Our target is a DUF4352 domain-containing protein from Actinoallomurus.

Target sequence: MRTLALTTVLLVAGCAGSPPAGSAPRPAASPSPAATGLPVPVAAGTVHNDRTSFLVRIRSARIAKHYFVDGRMAQDAPPGSELVIVQLVVTNTGRAPSHLEATDPQPLVLIDTKGGTHGIVRQWATGHDFAPGSAVVEPYVFYSTSGKKPASVTVTLTGADGSRSVANLALPR

Starting minibinder: MSEEEEFKNLSLEEKVELLEKYGAKDPKKFKKTVDAYIKAYKEYKEGRISQEEYQEKAEKFNDLLDKYYEKYKKEKEKK

Computed backbone of the complex, before any changes:
């Protein structure tokens, strides 16, 4: 019973050690339309897949006409549109090597100030597995329609049991 | 072949030379950013810097290319 009690204590301590609601200070992050049913955006969040857990945050977001990669023009915005290029920091906080897109090829959705959703246009691209304790920066590209500014990015992963983990991330100012 | 396809087919060095000429607003800063990217790419491939450090330099370079290419297109349209 001590092993079961220790396991239970670790689970309870892990749950009790969860960040309190105030652990995500509220800097002047862009107001999300939280009234649309999404949680208030946070600076960093946790998601998991079948293999591991990740801490995710947005390092930067920028508006562009072209997404260049290593001198190559990899994506262009169509007329009347712009690209939103998001640099996501993904830290493997679990126990197994993995990468964010290993089981969910569309893990990110851009949310605009009008509550519209935008899927990945480019660079949901295959990553390579990276070890526990390591971090990578992954670029993601979205279209932005005229007059609709980016507000937040959701990251969603699905476990083998069908459960979903979601982080609604604030864009850096 | 369109001008956009001609640009896409240029080598990195050719693209940099072309954009530096048309992005003359701050060519010293442009060259500094390009040199930092080239150095970071090499160091990353040699395992001497983290992927995070590499991506910081790569993102600055990619952003600069977008801005200078837009200016280059506008200058070409005047002809």
């Amino acid at each position: 019973m001590r092993t079961l009690a220790l396991t239970t204590v670790l689970l309870v301590a892990g749950c009790a050690g969860s960040p309190p609601a105030g652990s995500a200070p509220r800097p002047a992050a862009s107001p999300s339309p939280a009234a649309t049913g999404l949680p208030v955006p946070v600076a960093a969040g946790t998601v998991h897949n079948d293999r591991t857990s990740f801490l995710v945050r947005i390092r930067s977001a920028r508006i562009a006409k072209h997404y260049f990669v290593d001198g190559r023009m990899a994506q262009d915005a169509p007329p009347g549109s712009e690209l939103v290029i998001v640099q996501l920091v993904v830290t493997n906080t679990g126990r197994a090597p993995s990468h964010l897109e290993a089981t969910d090829p569309q893990p990110l959705v851009l949310i605009d100030t009008k509550g519209g959703t935008h899927g990945i246009v480019r660079q949901w691209a295959t990553g390579h597995d990276f070890a526990p304790g390591s971090a990578v920066v992954e670029p993601y590209v979205f279209y932005s329609t005229s007059g609709k500014k980016p507000a937040s990015v959701t990251v969603t992963l699905t476990g083998a049991d069908g459960s979903r983990s979601v982080a609604n991330l604030a864009l850096p100012r | 072949m369109s001008e956009e396809e001609e640009f896409k087919n240029l080598s990195l060095e050719e693209k940099v030379e072309l954009l530096e000429k048309y992005g003359a607003k701050d060519p010293k800063k442009f060259k500094k950013t390009v040199d930092a990217y080239i150095k970071a790419y090499k160091e990353y491939k040699e395992g001497r810097i983290s992927q995070e450090e590499y991506q910081e330099k790569a993102e600055k370079f990619n952003d600069l290319l977008d801005k200078y290419y837009e200016k280059y297109k506008k200058e070409k349209e005047k002809k």

All structures and binding effects here are computed predictions, not measurements.

We begin with Glu4Lys, in the binder's first helix, which is expected to lower affinity for the target sharply. Glu4 sits near the target's Asp76, two negative charges side by side, so a lysine looks sensible on paper. Yet the variant cannot be placed on the target with any confidence, and the original contacts do not explain why.

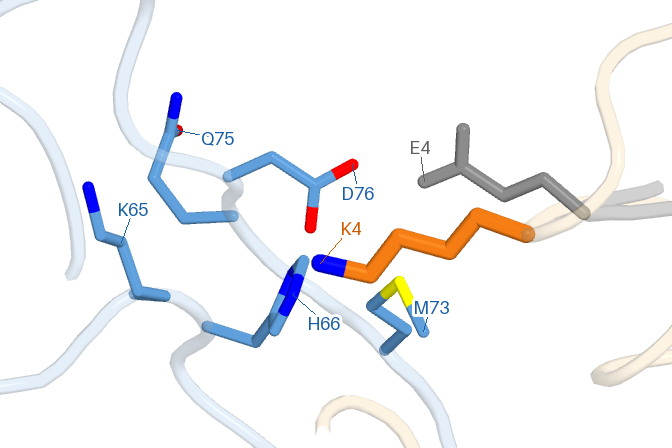
Glu4Lys laid onto the earlier pose, with the old side chain in gray, the new one in orange, and target residues including Met73 and Asp76 in blue. These views use one predicted model apiece and draw its polar contacts as dashes; some don't hold up in repeat predictions, and the text doesn't count them.

The next design pairs Glu4Lys with Lys15Ile, in the second helix. The thing to know about this pair is that it is predicted to weaken the interaction greatly. The binder's Lys15 rests against the target's Gly71 and hydrogen bonds to its backbone, a bond that an isoleucine side chain cannot make. Again no reliable complex emerges, but Glu4Lys does that alone, so we cannot blame the isoleucine.

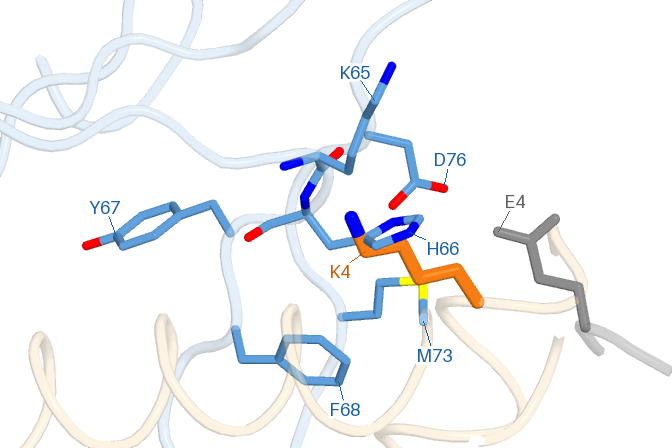
Glu4Lys from the double mutant, laid onto the earlier pose near target residues Phe68, Met73 and Asp76.

Now take Asn62Gln, in the binder's fourth helix. The modelled interaction between the target and this variant suffers badly. Asn62 lies against the target's Phe68 and hydrogen bonds to its backbone. Glutamine carries the same amide one carbon farther out. That reach may fit poorly in this particular sequence, although without a trustworthy pose we can only guess.

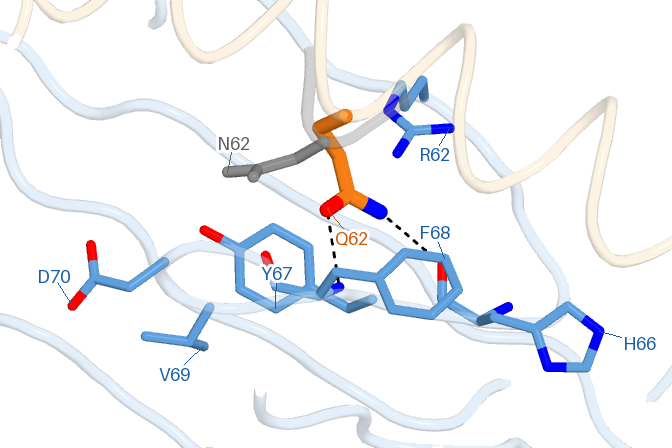
Asn62Gln with target residues His66, Tyr67 and Phe68.

On the same helix, Glu52Asp with Asp66Met is, in terms of predicted binding, a large step backward from the working design, which is still our starting sequence. The binder's Glu52 forms a salt bridge with the target's Arg59, while its Asp66 hydrogen bonds to the target backbone at Lys65 and His66. A shorter acid might miss the arginine, and methionine is a poor substitute for a hydrogen-bonding carboxylate. Either could explain why no dependable binding mode appears.

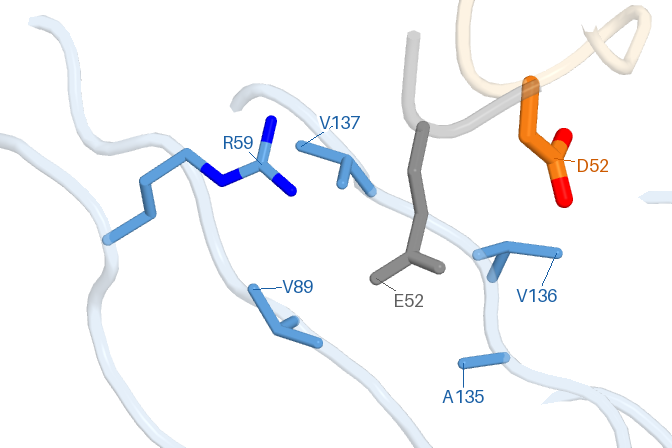
Glu52Asp laid onto the earlier pose beside target residues Arg59 and Val137.

Gln51Ser with Gln55His, also in the fourth helix, is expected to raise affinity for the target. The small serine keeps the glutamine's hydrogen bond to the backbone of target Val137 and also nestles against Val136. His55 still touches the target's Val137, but adds a hydrogen bond to its backbone, contact with Pro139, and a bond from its own backbone to Gln87.

The binder shifts as well, and its Glu59 trades a salt bridge with target Arg62 for one with Arg59. The new pair plausibly fits this target strand more closely, though we cannot divide the credit. Both mutations enter the working design.

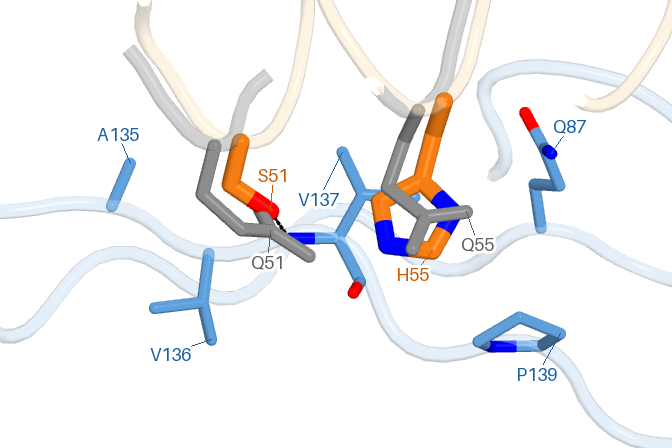
Gln51Ser and Gln55His with target residues Gln87, Val136, Val137 and Pro139.

Farther along that helix comes Leu65Lys. What to know about this mutation is that it severely weakens the computed interaction. The binder's Leu65 leans on the ring of the target's Phe68, and with lysine there is no convincing pose. A charge is probably unwelcome against that hydrophobic surface.

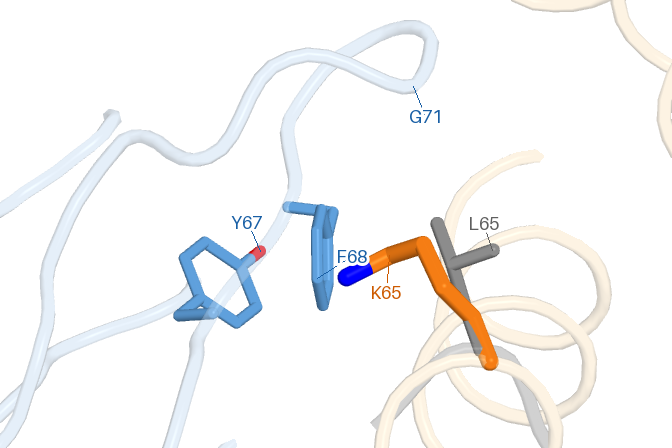
Leu65Lys laid onto the earlier pose near target residues Tyr67, Phe68 and Gly71.

Next we combine Lys25Asp, in a binder loop, with Asn62Gln. The predicted interaction between the target and this variant benefits. Position 25 has no lasting contact with the target before or after. Gln62 keeps the hydrogen bond to the backbone of target Phe68, adds one to the backbone of His66, and lies against Tyr67 and Ile85. The pose moves, costing binder Phe7 its contact with target Phe68 and binder His55 its bond to target Val137.

Remember that Asn62Gln alone fares badly in the starting sequence. The earlier mutations at 51 and 55 may make room for it, or Asp25 may help indirectly; these designs cannot tell us which. We carry both new mutations forward.

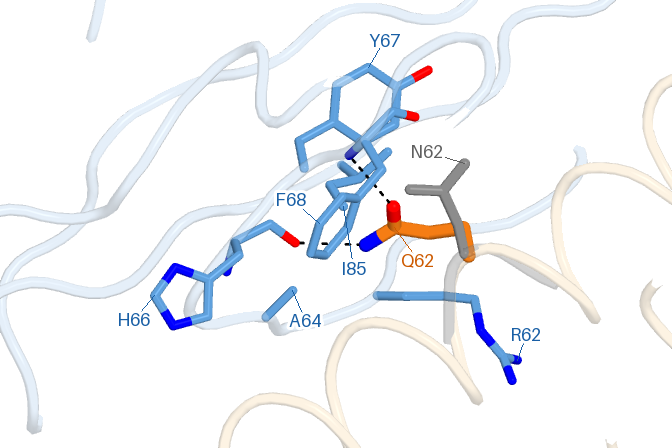
Asn62Gln with target residues His66, Tyr67, Phe68 and Ile85.

In terms of computed binding, Glu52Tyr with Glu59Trp, both in the fourth helix, is a step backward from the working design. Here the binder's Glu52 pairs with target Arg57, and its Glu59 with target Arg59 and Arg62. The rings find plenty to touch: tyrosine hydrogen bonds to Arg57, and tryptophan spreads over the target from Ser60 to Arg62 and onto Ile85 and Gln87. But the salt bridges are gone, which suggests that bulk cannot replace negative charge on this arginine-rich patch.

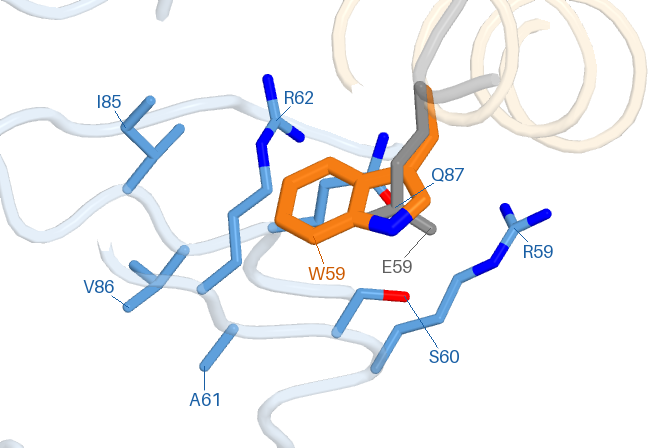
Glu59Trp with target residues Arg59, Ser60, Arg62, Ile85 and Gln87.

Tyr37Leu in the binder's third helix, together with Asp63Ala in the fourth, is expected to lower affinity a great deal. Tyr37 hydrogen bonds to the target's Asp70, and Asp63 forms a salt bridge with the target's Arg62. Neither nonpolar replacement can do those jobs, and the binder's placement becomes uncertain. One loss or both could be responsible.

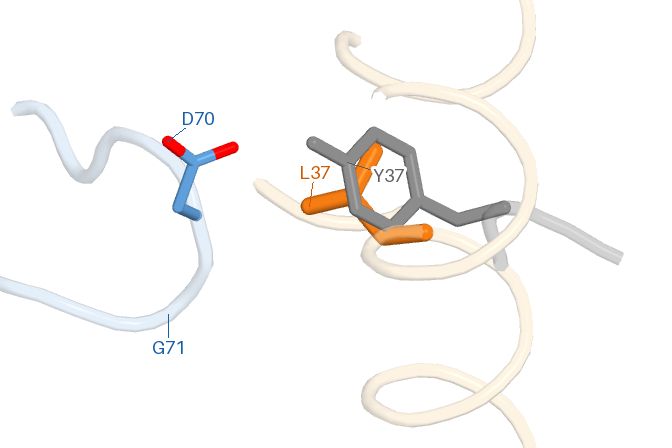
Tyr37Leu with target residues Asp70 and Gly71.

Back at binder position 65, the point about Leu65Phe is that it is predicted to weaken the interaction. The new ring still meets the target's Phe68, but elsewhere the binder's Glu52 and Gln62 lose their packing against target Arg59 and Ile85, respectively. Perhaps the larger, stiffer side chain nudges the helix out of its seat.

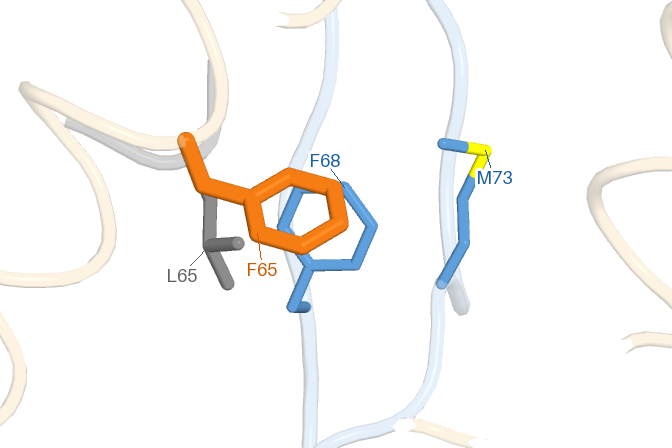
Leu65Phe with target residues Phe68 and Met73.

What about Glu59Thr in the binder? The modelled interaction with this variant suffers. Threonine touches the target's Arg62 and hydrogen bonds to Gln87, but gives up the glutamate's salt bridges to Arg59 and Arg62 and its bond to Ser60. The binder's Glu52 picks up a bridge to target Arg59, apparently without making up the difference. This single mutation argues for a long acidic side chain here.

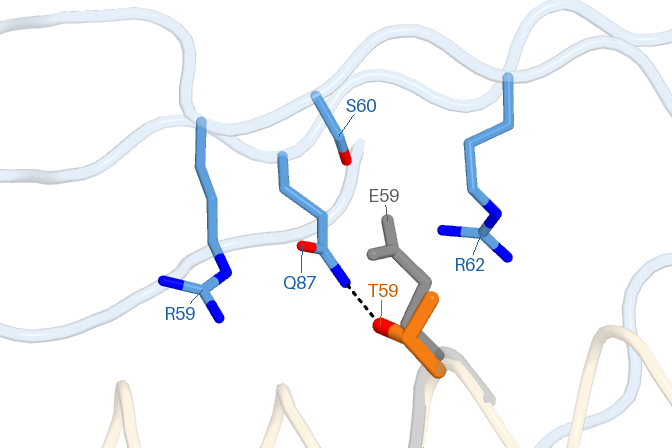
Glu59Thr with target residues Arg59, Ser60, Arg62 and Gln87.

At the same position, Glu59Lys is, for predicted binding, a long step back from the working design. No credible complex is found. Lysine would bring a positive charge between the target's Arg59 and Arg62, and repulsion is the likely reason that reversing the charge costs more than removing it.

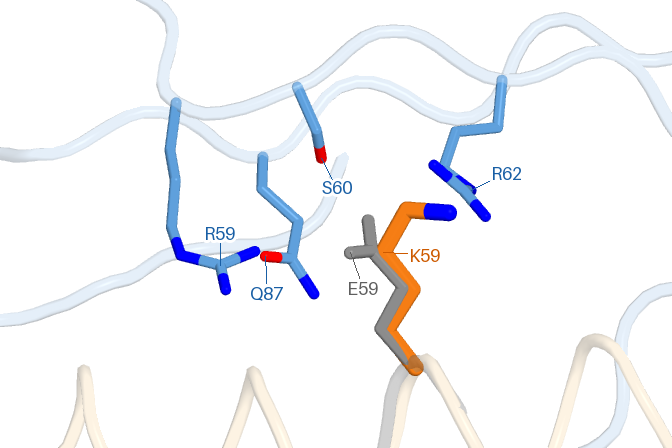
Glu59Lys laid onto the earlier pose among target residues Arg59, Ser60, Arg62 and Gln87.

Leu65Met in the binder is expected to raise affinity for the target. Methionine keeps the contact with target Phe68, and around it the binder's Phe7 returns to that ring, its Leu12 meets target Gly71, and its Tyr37 bonds to the backbone of target Asp70. Being uncharged, unlike lysine, and more flexible than leucine or phenylalanine, methionine may let its neighbors settle. It joins the working design.

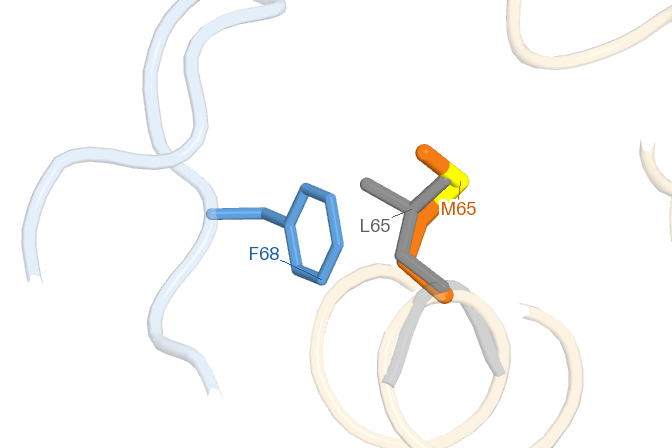
Leu65Met with target residue Phe68.

In the binder's third helix, the thing to know about Tyr41Lys is that it leaves the computed interaction about where it is. Tyrosine only grazes the target's Asp70, whereas lysine forms a salt bridge with it. Such a bridge may earn little once both charges give up some of their water. The working design keeps its tyrosine.

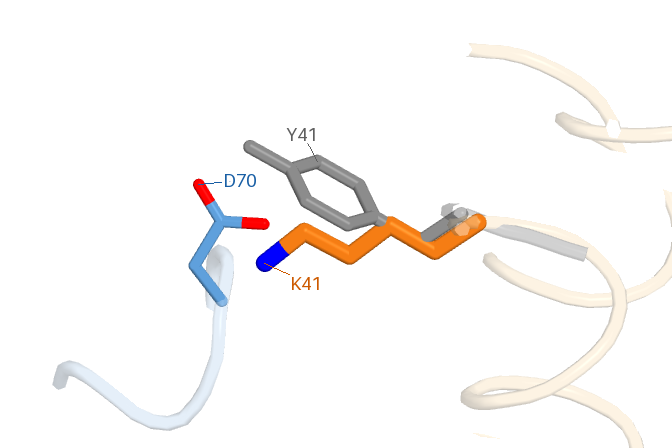
Tyr41Lys with target residue Asp70.

Now consider Tyr22Lys with Lys28Glu, in the binder's second and third helices. The predicted interaction with this variant is essentially unaffected. Neither position stays in touch with the target before or after, which fits the result, and neither mutation is kept.

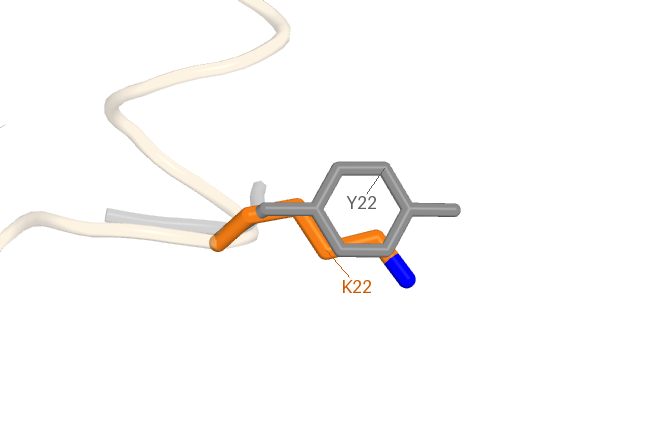
Tyr22Lys, with no target residue near enough to draw.

The best design overall therefore carries Lys25Asp, Gln51Ser, Gln55His, Asn62Gln and Leu65Met. It is predicted to bind far better than the starting sequence, and its interface is modelled with confidence.

Final sequence: MSEEEEFKNLSLEEKVELLEKYGADDPKKFKKTVDAYIKAYKEYKEGRISSEEYHEKAEKFQDLMDKYYEKYKKEKEKK

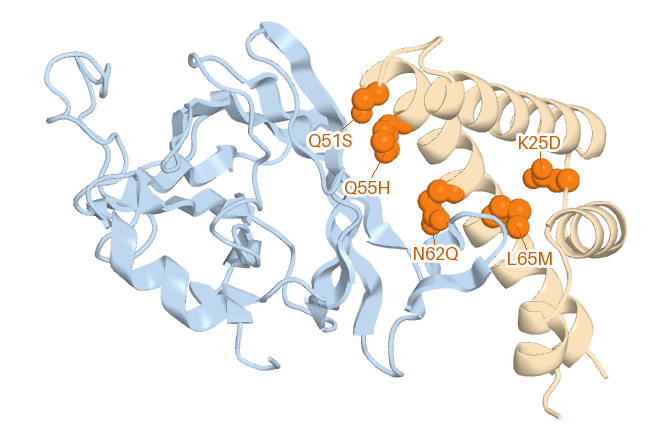
The final complex, with the target in pale blue, the binder in pale orange, and the side chains changed from the start as orange spheres.

So what does this target want? The predictions favor an interface carried mainly by the binder's fourth helix, with acids at 52, 59 and 63 facing the target's Arg57, Arg59 and Arg62. The evidence is clearest for binder Glu59. They also favor polar side chains along the target's strands: serine at binder position 51 together with histidine at 55, the original aspartate at 66, and glutamine at 62, which succeeds only in designs that also carry Ser51, His55 and Asp25.

Around the target's Phe68 and Met73, the predictions favor hydrophobic cover from the binder's Phe7, Tyr69 and a flexible Met65, with its Tyr37 bonding to target Asp70 nearby. They disfavor lysine at binder positions 4, 59 and 65, phenylalanine at 65, and trading the glutamates at 52 and 59 for aromatic rings.